# Designing a minibinder for an Xre-like antitoxin domain

A lone arginine stands among the leucines of a largely helical site on the target, an antitoxin Xre-like helix-turn-helix domain-containing protein from Pseudomonas aeruginosa.

Target sequence: MSALIKERPSADAVLAKAVLAAREQLGLTQLELAGIVGVDRSAISRWKTQGLRVDSKTGELALLLVRVYRALYALFGGPDQCLDRRQQLHFVG

Starting 93-residue minibinder: DKIDKKFDQAEKLIDEILRKFPDDLTVRVILRVLKVFFKRLRKALKKGKLKDSEVKKEMKKILKLFKKVAKEEIGEAVWPSVKKLFEKMIKAI

In silico complex, binder last:
Amino acid sequence: MSALIKERPSADAVLAKAVLAAREQLGLTQLELAGIVGVDRSAISRWKTQGLRVDSKTGELALLLVRVYRALYALFGGPDQCLDRRQQLHFVG
Amino acid sequence: DKIDKKFDQAEKLIDEILRKFPDDLTVRVILRVLKVFFKRLRKALKKGKLKDSEVKKEMKKILKLFKKVAKEEIGEAVWPSVKKLFEKMIKAI
Repeated sequence: MSALIKERPSADAVLAKAVLAAREQLGLTQLELAGIVGVDRSAISRWKTQGLRVDSKTGELALLLVRVYRALYALFGGPDQCLDRRQQLHFVG
Repeated sequence: DKIDKKFDQAEKLIDEILRKFPDDLTVRVILRVLKVFFKRLRKALKKGKLKDSEVKKEMKKILKLFKKVAKEEIGEAVWPSVKKLFEKMIKAI
């Protein structure tokens, strides 16, 4: 069996991208995200370039946050829905 | 005021469950995200952006949404306790 070599982002990079997308869609500040996954805000800035280790406690919490976001998204329906903005309109002054 | 006391009661119940299952990362993430949504709603109330009736409506919407997420993501051993938490919070509103 030959190995297939493709240009793919690492699992760490994929997780970082997913959790940052979840943050944006849920409307979380970096401080709020940091509190959920148990890190300093400075660690989040590094995720964009360094990824987020999938085999870490923080990685486990981030993956769970992504799953929670996806479940919330499914309940609001449709790929075109801006869950974050609808939530902000109901909560934000 | 009455609504602010309902937020206090809800957060107290959440903290009881977090203490009961301190090693359950799924419970931790779901309930930490819920607390963030409640914090935003309390802030909108205090700023006068929402009436009490609107806040009550939004609290119920949020609780029902998170209950559905929790049902899907939380394991069978823990779910009965978390289900009771959500039911108590919804009933109290």

All structures and outcomes here are computed predictions, untested in the laboratory. Every substitution is in the binder, and each trial builds on, and is compared with, the best design so far.

## Trial 1

Glu11 to Ile and Pro22 to Ala, both outside the interface, accompany Arg32 to Lys. Arg32 rests against target Ile36 and hydrogen-bonds to its backbone. Predicted recognition is about equal, and the variant is set aside. Lysine keeps the packing without the hydrogen bond, suggesting that bond is dispensable.

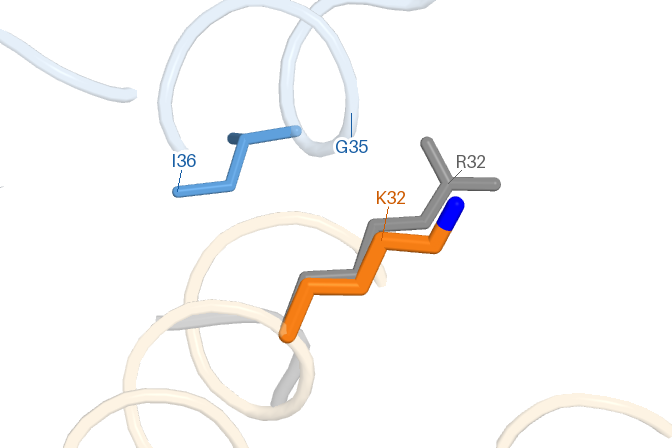
Arg32 to Lys beside target Gly35 and Ile36, with the old side chain gray, the new orange and the target blue. Each close-up shows one of several predicted models, with close polar atoms joined by dashes; the text counts only contacts that most of the models share.

## Trial 2

Phe37 to Leu, Lys61 to Ala and Glu73 to Asp come together. Phe37 touches target Phe91, Lys61 has no steady partner, and Glu73 forms a salt bridge with target Arg67. Here predicted binding falls sharply, with no reliable pose. The shorter aspartate may struggle to reach Arg67, though its effect is not isolated.

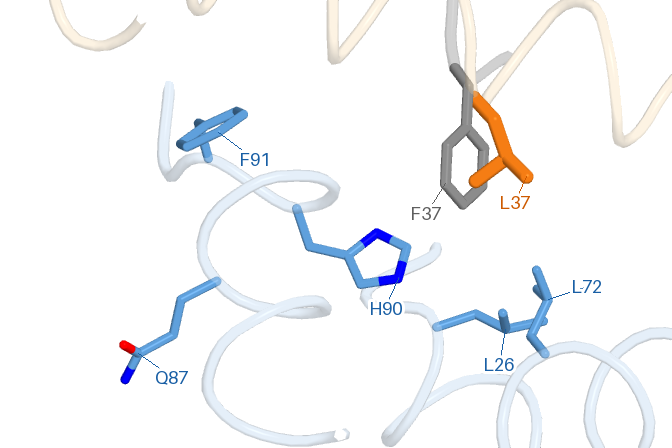
Phe37 to Leu near target Leu72 and Phe91.

## Trial 3

Ile62 to Leu and Lys68 to Arg alter residues touching target Phe91 and Leu75, respectively. The binder shows a gain in predicted affinity, and both are carried forward. The pose shifts, Arg68 stays against Leu75, and Leu62 has no steady contact. These contacts do not explain the gain.

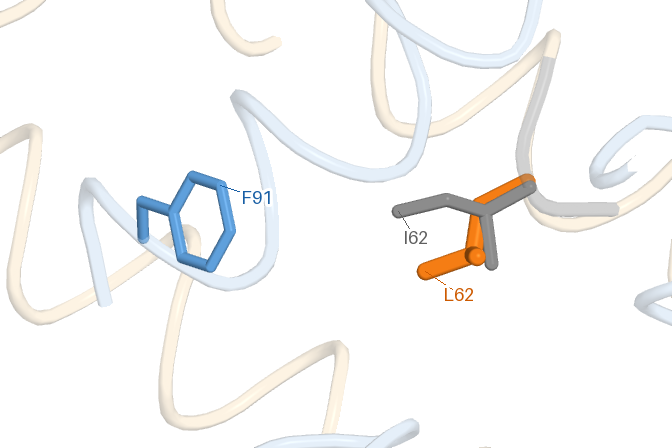
Ile62 to Leu with target Phe91.

## Trial 4

Lys49 to Arg changes a loop residue grazing target Val92, while Glu58 to Ala changes one resting on target Leu89. The prediction suggests no real difference, and neither is kept. Both contacts vanish, so they probably contribute little.

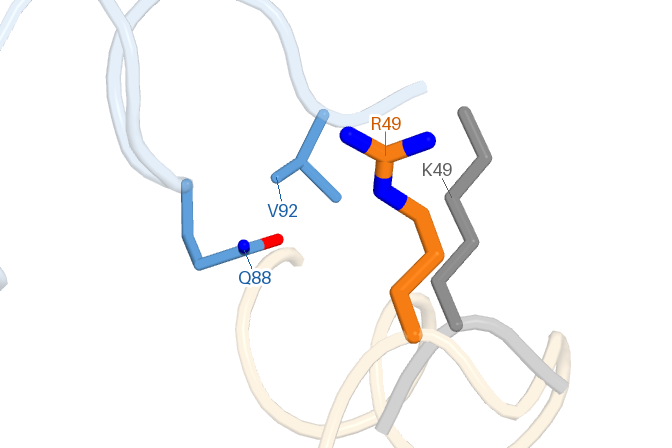
Lys49 to Arg with target Gln88 and Val92.

## Trial 5

This trial combines Arg28 to Gln, Arg40 to Lys and Val69 to Glu. Arg28 lies near the target's like-charged Lys57. Arg40 hydrogen-bonds to the target backbone at Leu26 and Gly27, touches Leu28 and pairs with Glu32. Val69 nestles among target Val68, Ala71 and Leu72. The modelled association is far weaker, with no dependable pose. Burying glutamate's charge in that nonpolar patch is the likeliest cause.

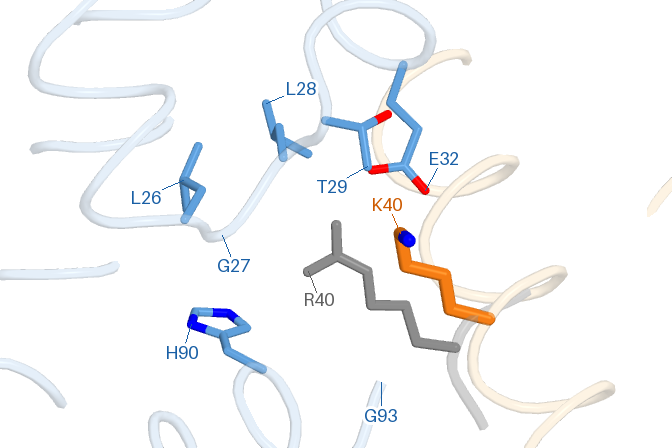
Arg40 to Lys, overlaid on the earlier pose, near target Gly27 and Glu32.

## Trial 6

Val69 to Met revisits that patch, alongside Glu72 to Leu, where the glutamate grazes target Ala71. Predicted recognition is far poorer, and the binder's placement is uncertain. Methionine is nonpolar but longer than valine, so crowding is plausible.

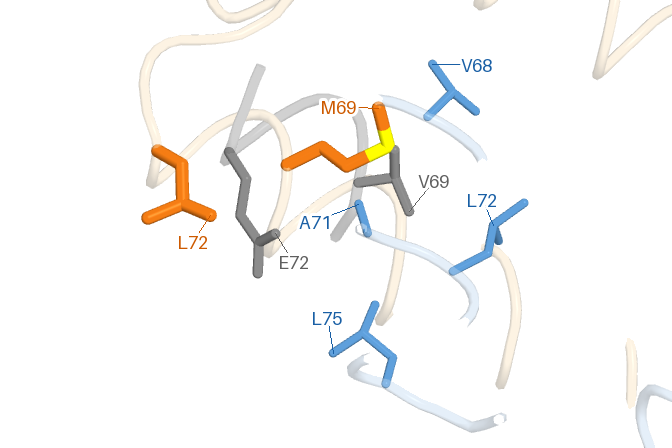
Val69 to Met and Glu72 to Leu, overlaid on the earlier pose, near target Ala71 and Leu72.

## Trial 7

Phe37 to Leu, Glu58 to Arg and Lys64 to Asp are combined. Phe37 now touches target His90, Glu58 touches target Leu89, and Lys64 has no steady partner. Here predicted binding holds about steady, and none is retained. In a shifted pose, Leu37 meets target Leu72, while Arg58 and Asp64 lack steady contacts. Gains and losses elsewhere may cancel.

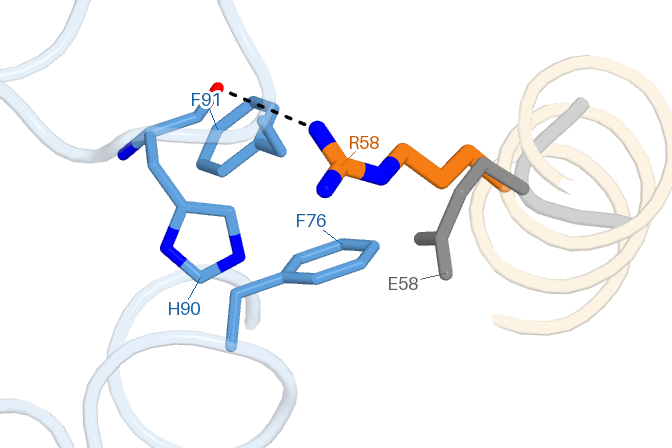
Glu58 to Arg near target Phe76, His90 and Phe91, with the old binder overlaid on the new pose.

## Trial 8

Leu25 to Ser changes a residue lying against target Lys57, Glu60 and Leu61, while Lys39 to Ala changes one without steady contacts. The binder shows a loss of predicted affinity. Ser25 hydrogen-bonds to Lys57 and Glu60, and Ala39 stays unengaged. The new bonds, which compete with water, probably cannot replace leucine's packing.

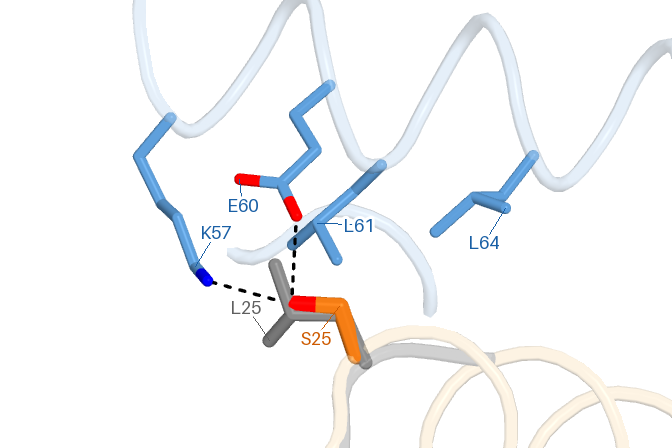
Leu25 to Ser with target Lys57, Glu60 and Leu61.

## Trial 9

Leu25 to Thr, Arg40 to Thr and Arg68 to Ser alter partners of target Leu61, Glu32 and Leu75, respectively. The prediction points to a large loss in affinity, without a trustworthy pose. These short polar side chains probably surrender both packing and a salt bridge.

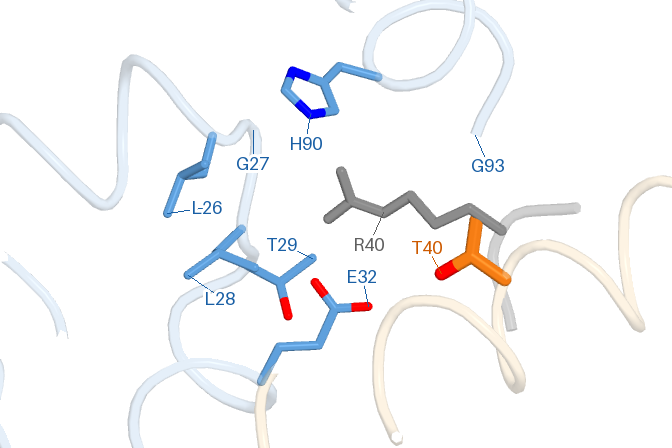
Arg40 to Thr, overlaid on the earlier pose, near target Gly27 and Glu32.

## Trial 10

Val29 to Ala accompanies Lys61 to Ser. Val29 sits among target Leu61, Leu64 and Leu65, and the binder's Lys61 lies near target Arg85. The modelled association is far weaker, with no settled pose. Alanine may leave a cavity among the leucines, outweighing any relief of charge repulsion.

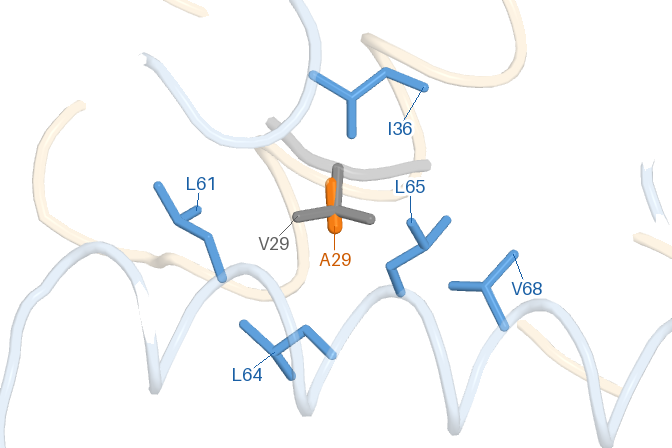
Val29 to Ala, overlaid on the earlier pose, among target Leu61, Leu64 and Leu65.

## Trial 11

Leu25 to Pro and Arg40 to Asn again change the partners of target Leu61 and Glu32, while Lys39 to Leu changes an unengaged residue. Predicted recognition is far poorer, and no reliable complex emerges. Proline may distort the binder's second helix, and asparagine cannot form a salt bridge.

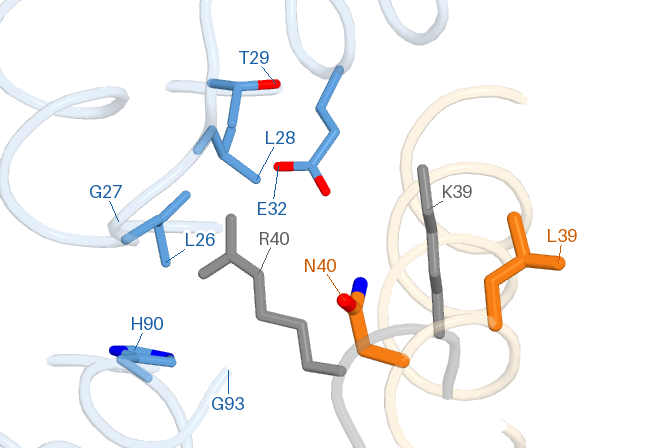
Arg40 to Asn and Lys39 to Leu, overlaid on the earlier pose, near target Leu28 and Glu32.

## Trial 12

Lys12 to Arg, outside the interface, joins Phe66 to Val, where the ring presses against target Leu72. Here predicted binding drops steeply. Val66 only brushes Leu72, the pose shifts, and hydrogen bonds to the target backbone at Leu26 and Ile36 disappear. The ring's bulk probably helps seat the binder.

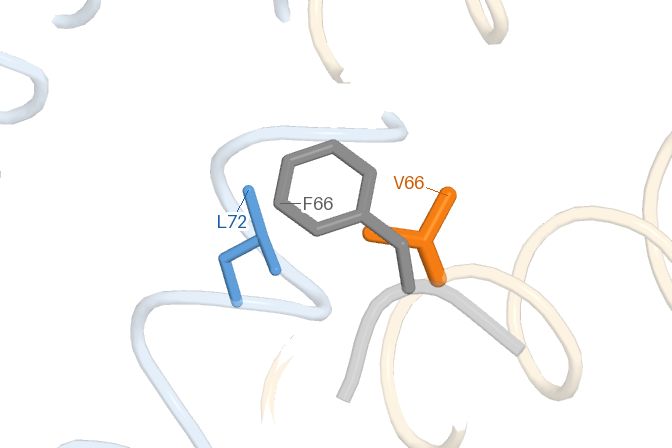
Phe66 to Val with target Leu72.

## Trial 13

Val29 to Tyr, Glu58 to Gln and Glu72 to Arg alter residues facing the target's leucine cluster, Leu89 and Ala71, respectively. The binder shows a large loss of predicted affinity and cannot be placed reliably. Tyrosine is probably too large for the space valine fills.

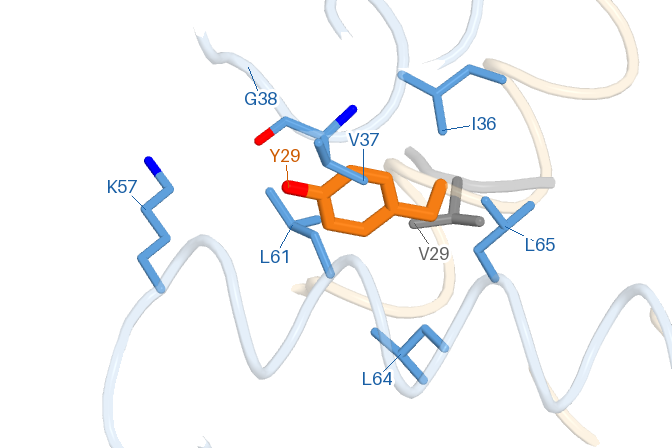
Val29 to Tyr, overlaid on the earlier pose, among target Leu61, Leu64 and Leu65.

## Trial 14

Leu25 to Phe, Thr26 to Trp and Val69 to Phe introduce aromatic rings. The old residues respectively touch target Leu61, graze Leu64 and fill the patch around Ala71. A large loss in affinity is expected, with no convincing pose. The rings may hold the helices apart, though none is tested alone.

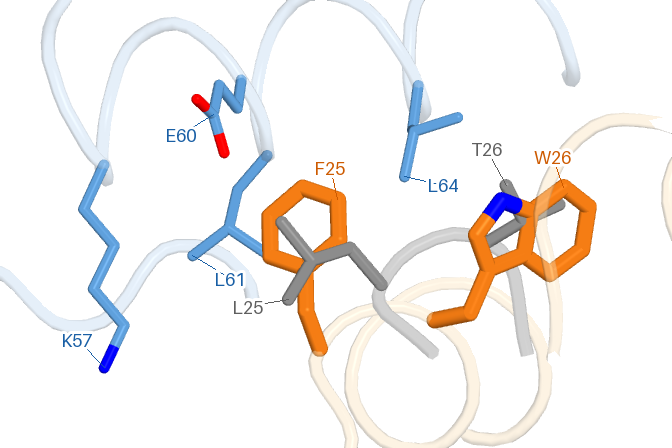
Leu25 to Phe and Thr26 to Trp near target Leu61 and Leu64.

## Trial 15

Lys2 to Arg and Lys64 to Asp, at positions without steady contacts, accompany Arg40 to Lys, opposite target Glu32. The modelled association is stronger, and all three are carried forward. Lys40 keeps the Glu32 salt bridge and Gly27 hydrogen bond, leaves Leu26 and Leu28, and meets target Leu89. Binder Phe37 also reaches Leu26. Credit cannot be assigned, but lysine's acceptability here further implicates Val69 to Glu in trial 5.

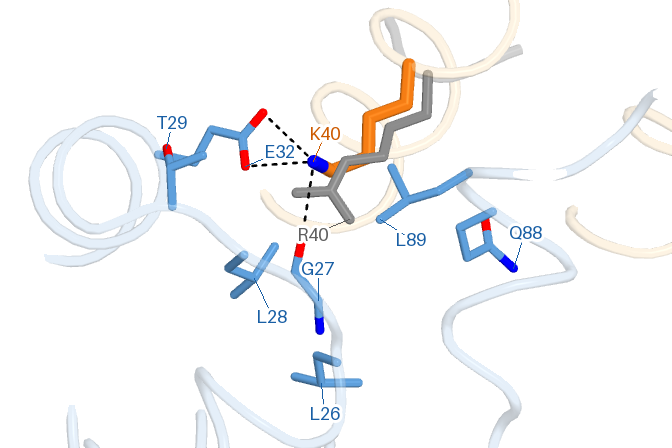
Arg40 to Lys with target Gly27, Glu32 and Leu89.

## Trial 16

Ile30 to Thr and Glu58 to Arg change residues now touching target Val68 and Phe91, respectively. Predicted recognition is far poorer, without a dependable pose. Since Arg58 is tolerated in trial 7, the smaller, polar threonine against Val68 is the likelier cause.

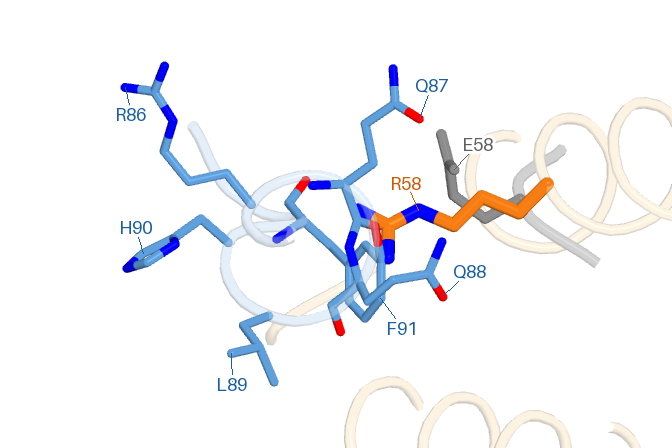
Glu58 to Arg, overlaid on the earlier pose, near target Leu89 and Phe91.

## Trial 17

Leu50 to Val, Glu58 to Arg and Glu72 to Met come together. Leu50 is an unengaged loop residue, Glu58 touches target Phe91, and Glu72 grazes target Ala71. Here predicted binding rises, and all three are kept. Met72 lies against target Ala71 and Leu75, Arg58 brushes Leu89 and Val92, and Val50 stays unengaged. Target Lys57 gains contact with binder Leu25 and is no longer close to Arg28. Methionine's added nonpolar contact plausibly helps, though it is not isolated.

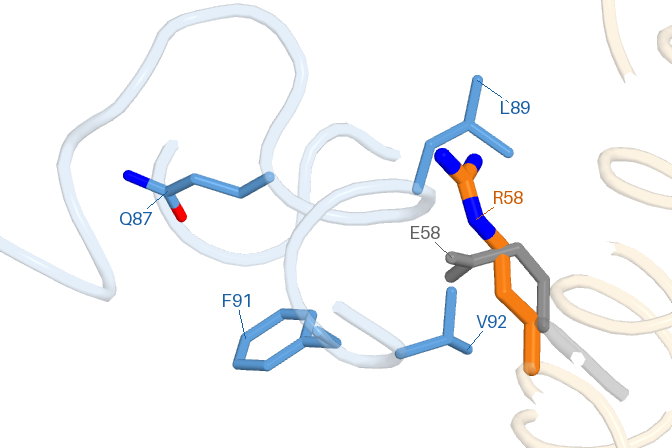
Glu58 to Arg with target Leu89, Phe91 and Val92.

## What the target asks of a binder

The best design overall comes from trial 17: DRIDKKFDQAEKLIDEILRKFPDDLTVRVILRVLKVFFKKLRKALKKGKVKDSEVKKRMKKLLDLFKRVAKMEIGEAVWPSVKKLFEKMIKAI

It carries Lys2 to Arg, Arg40 to Lys, Leu50 to Val, Glu58 to Arg, Ile62 to Leu, Lys64 to Asp, Lys68 to Arg and Glu72 to Met. Its predicted binding is far better than the starting design's, and its interface is modelled with confidence.

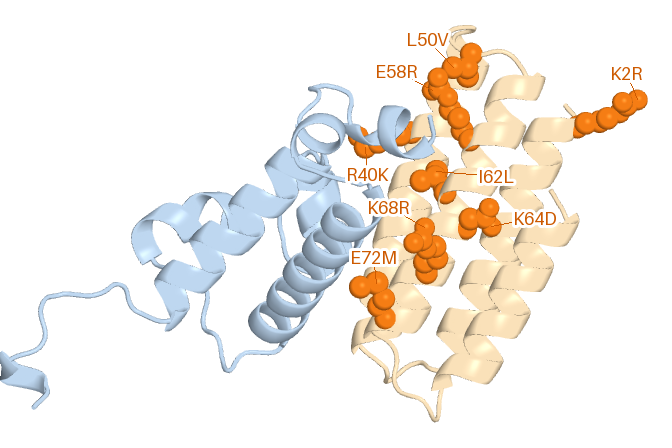
The final complex, with the target pale blue, the binder pale orange and side chains differing from the start as orange spheres.

The predictions favor closely fitted nonpolar side chains on the binder's second and third helices: Leu25 and Val29 at the target's leucine cluster, Ile30 near Val68, bulky Phe66 against Leu72, and compact Val69 beside Ala71. Binder Met72 extends this surface toward target Leu75. Around it, they favor complementary charges, with lysine or arginine at binder position 40 facing target Glu32, and Glu73 facing target Arg67. Binder positions 32, 37 and 58 appear more forgiving.

Because substitutions come in groups, lessons about single positions remain inferences. The predictions disfavor small polar residues at binder positions 25 and 30, resizing 29, shrinking 66, adding charge or bulk at 69, neutralizing 40 and shortening 73.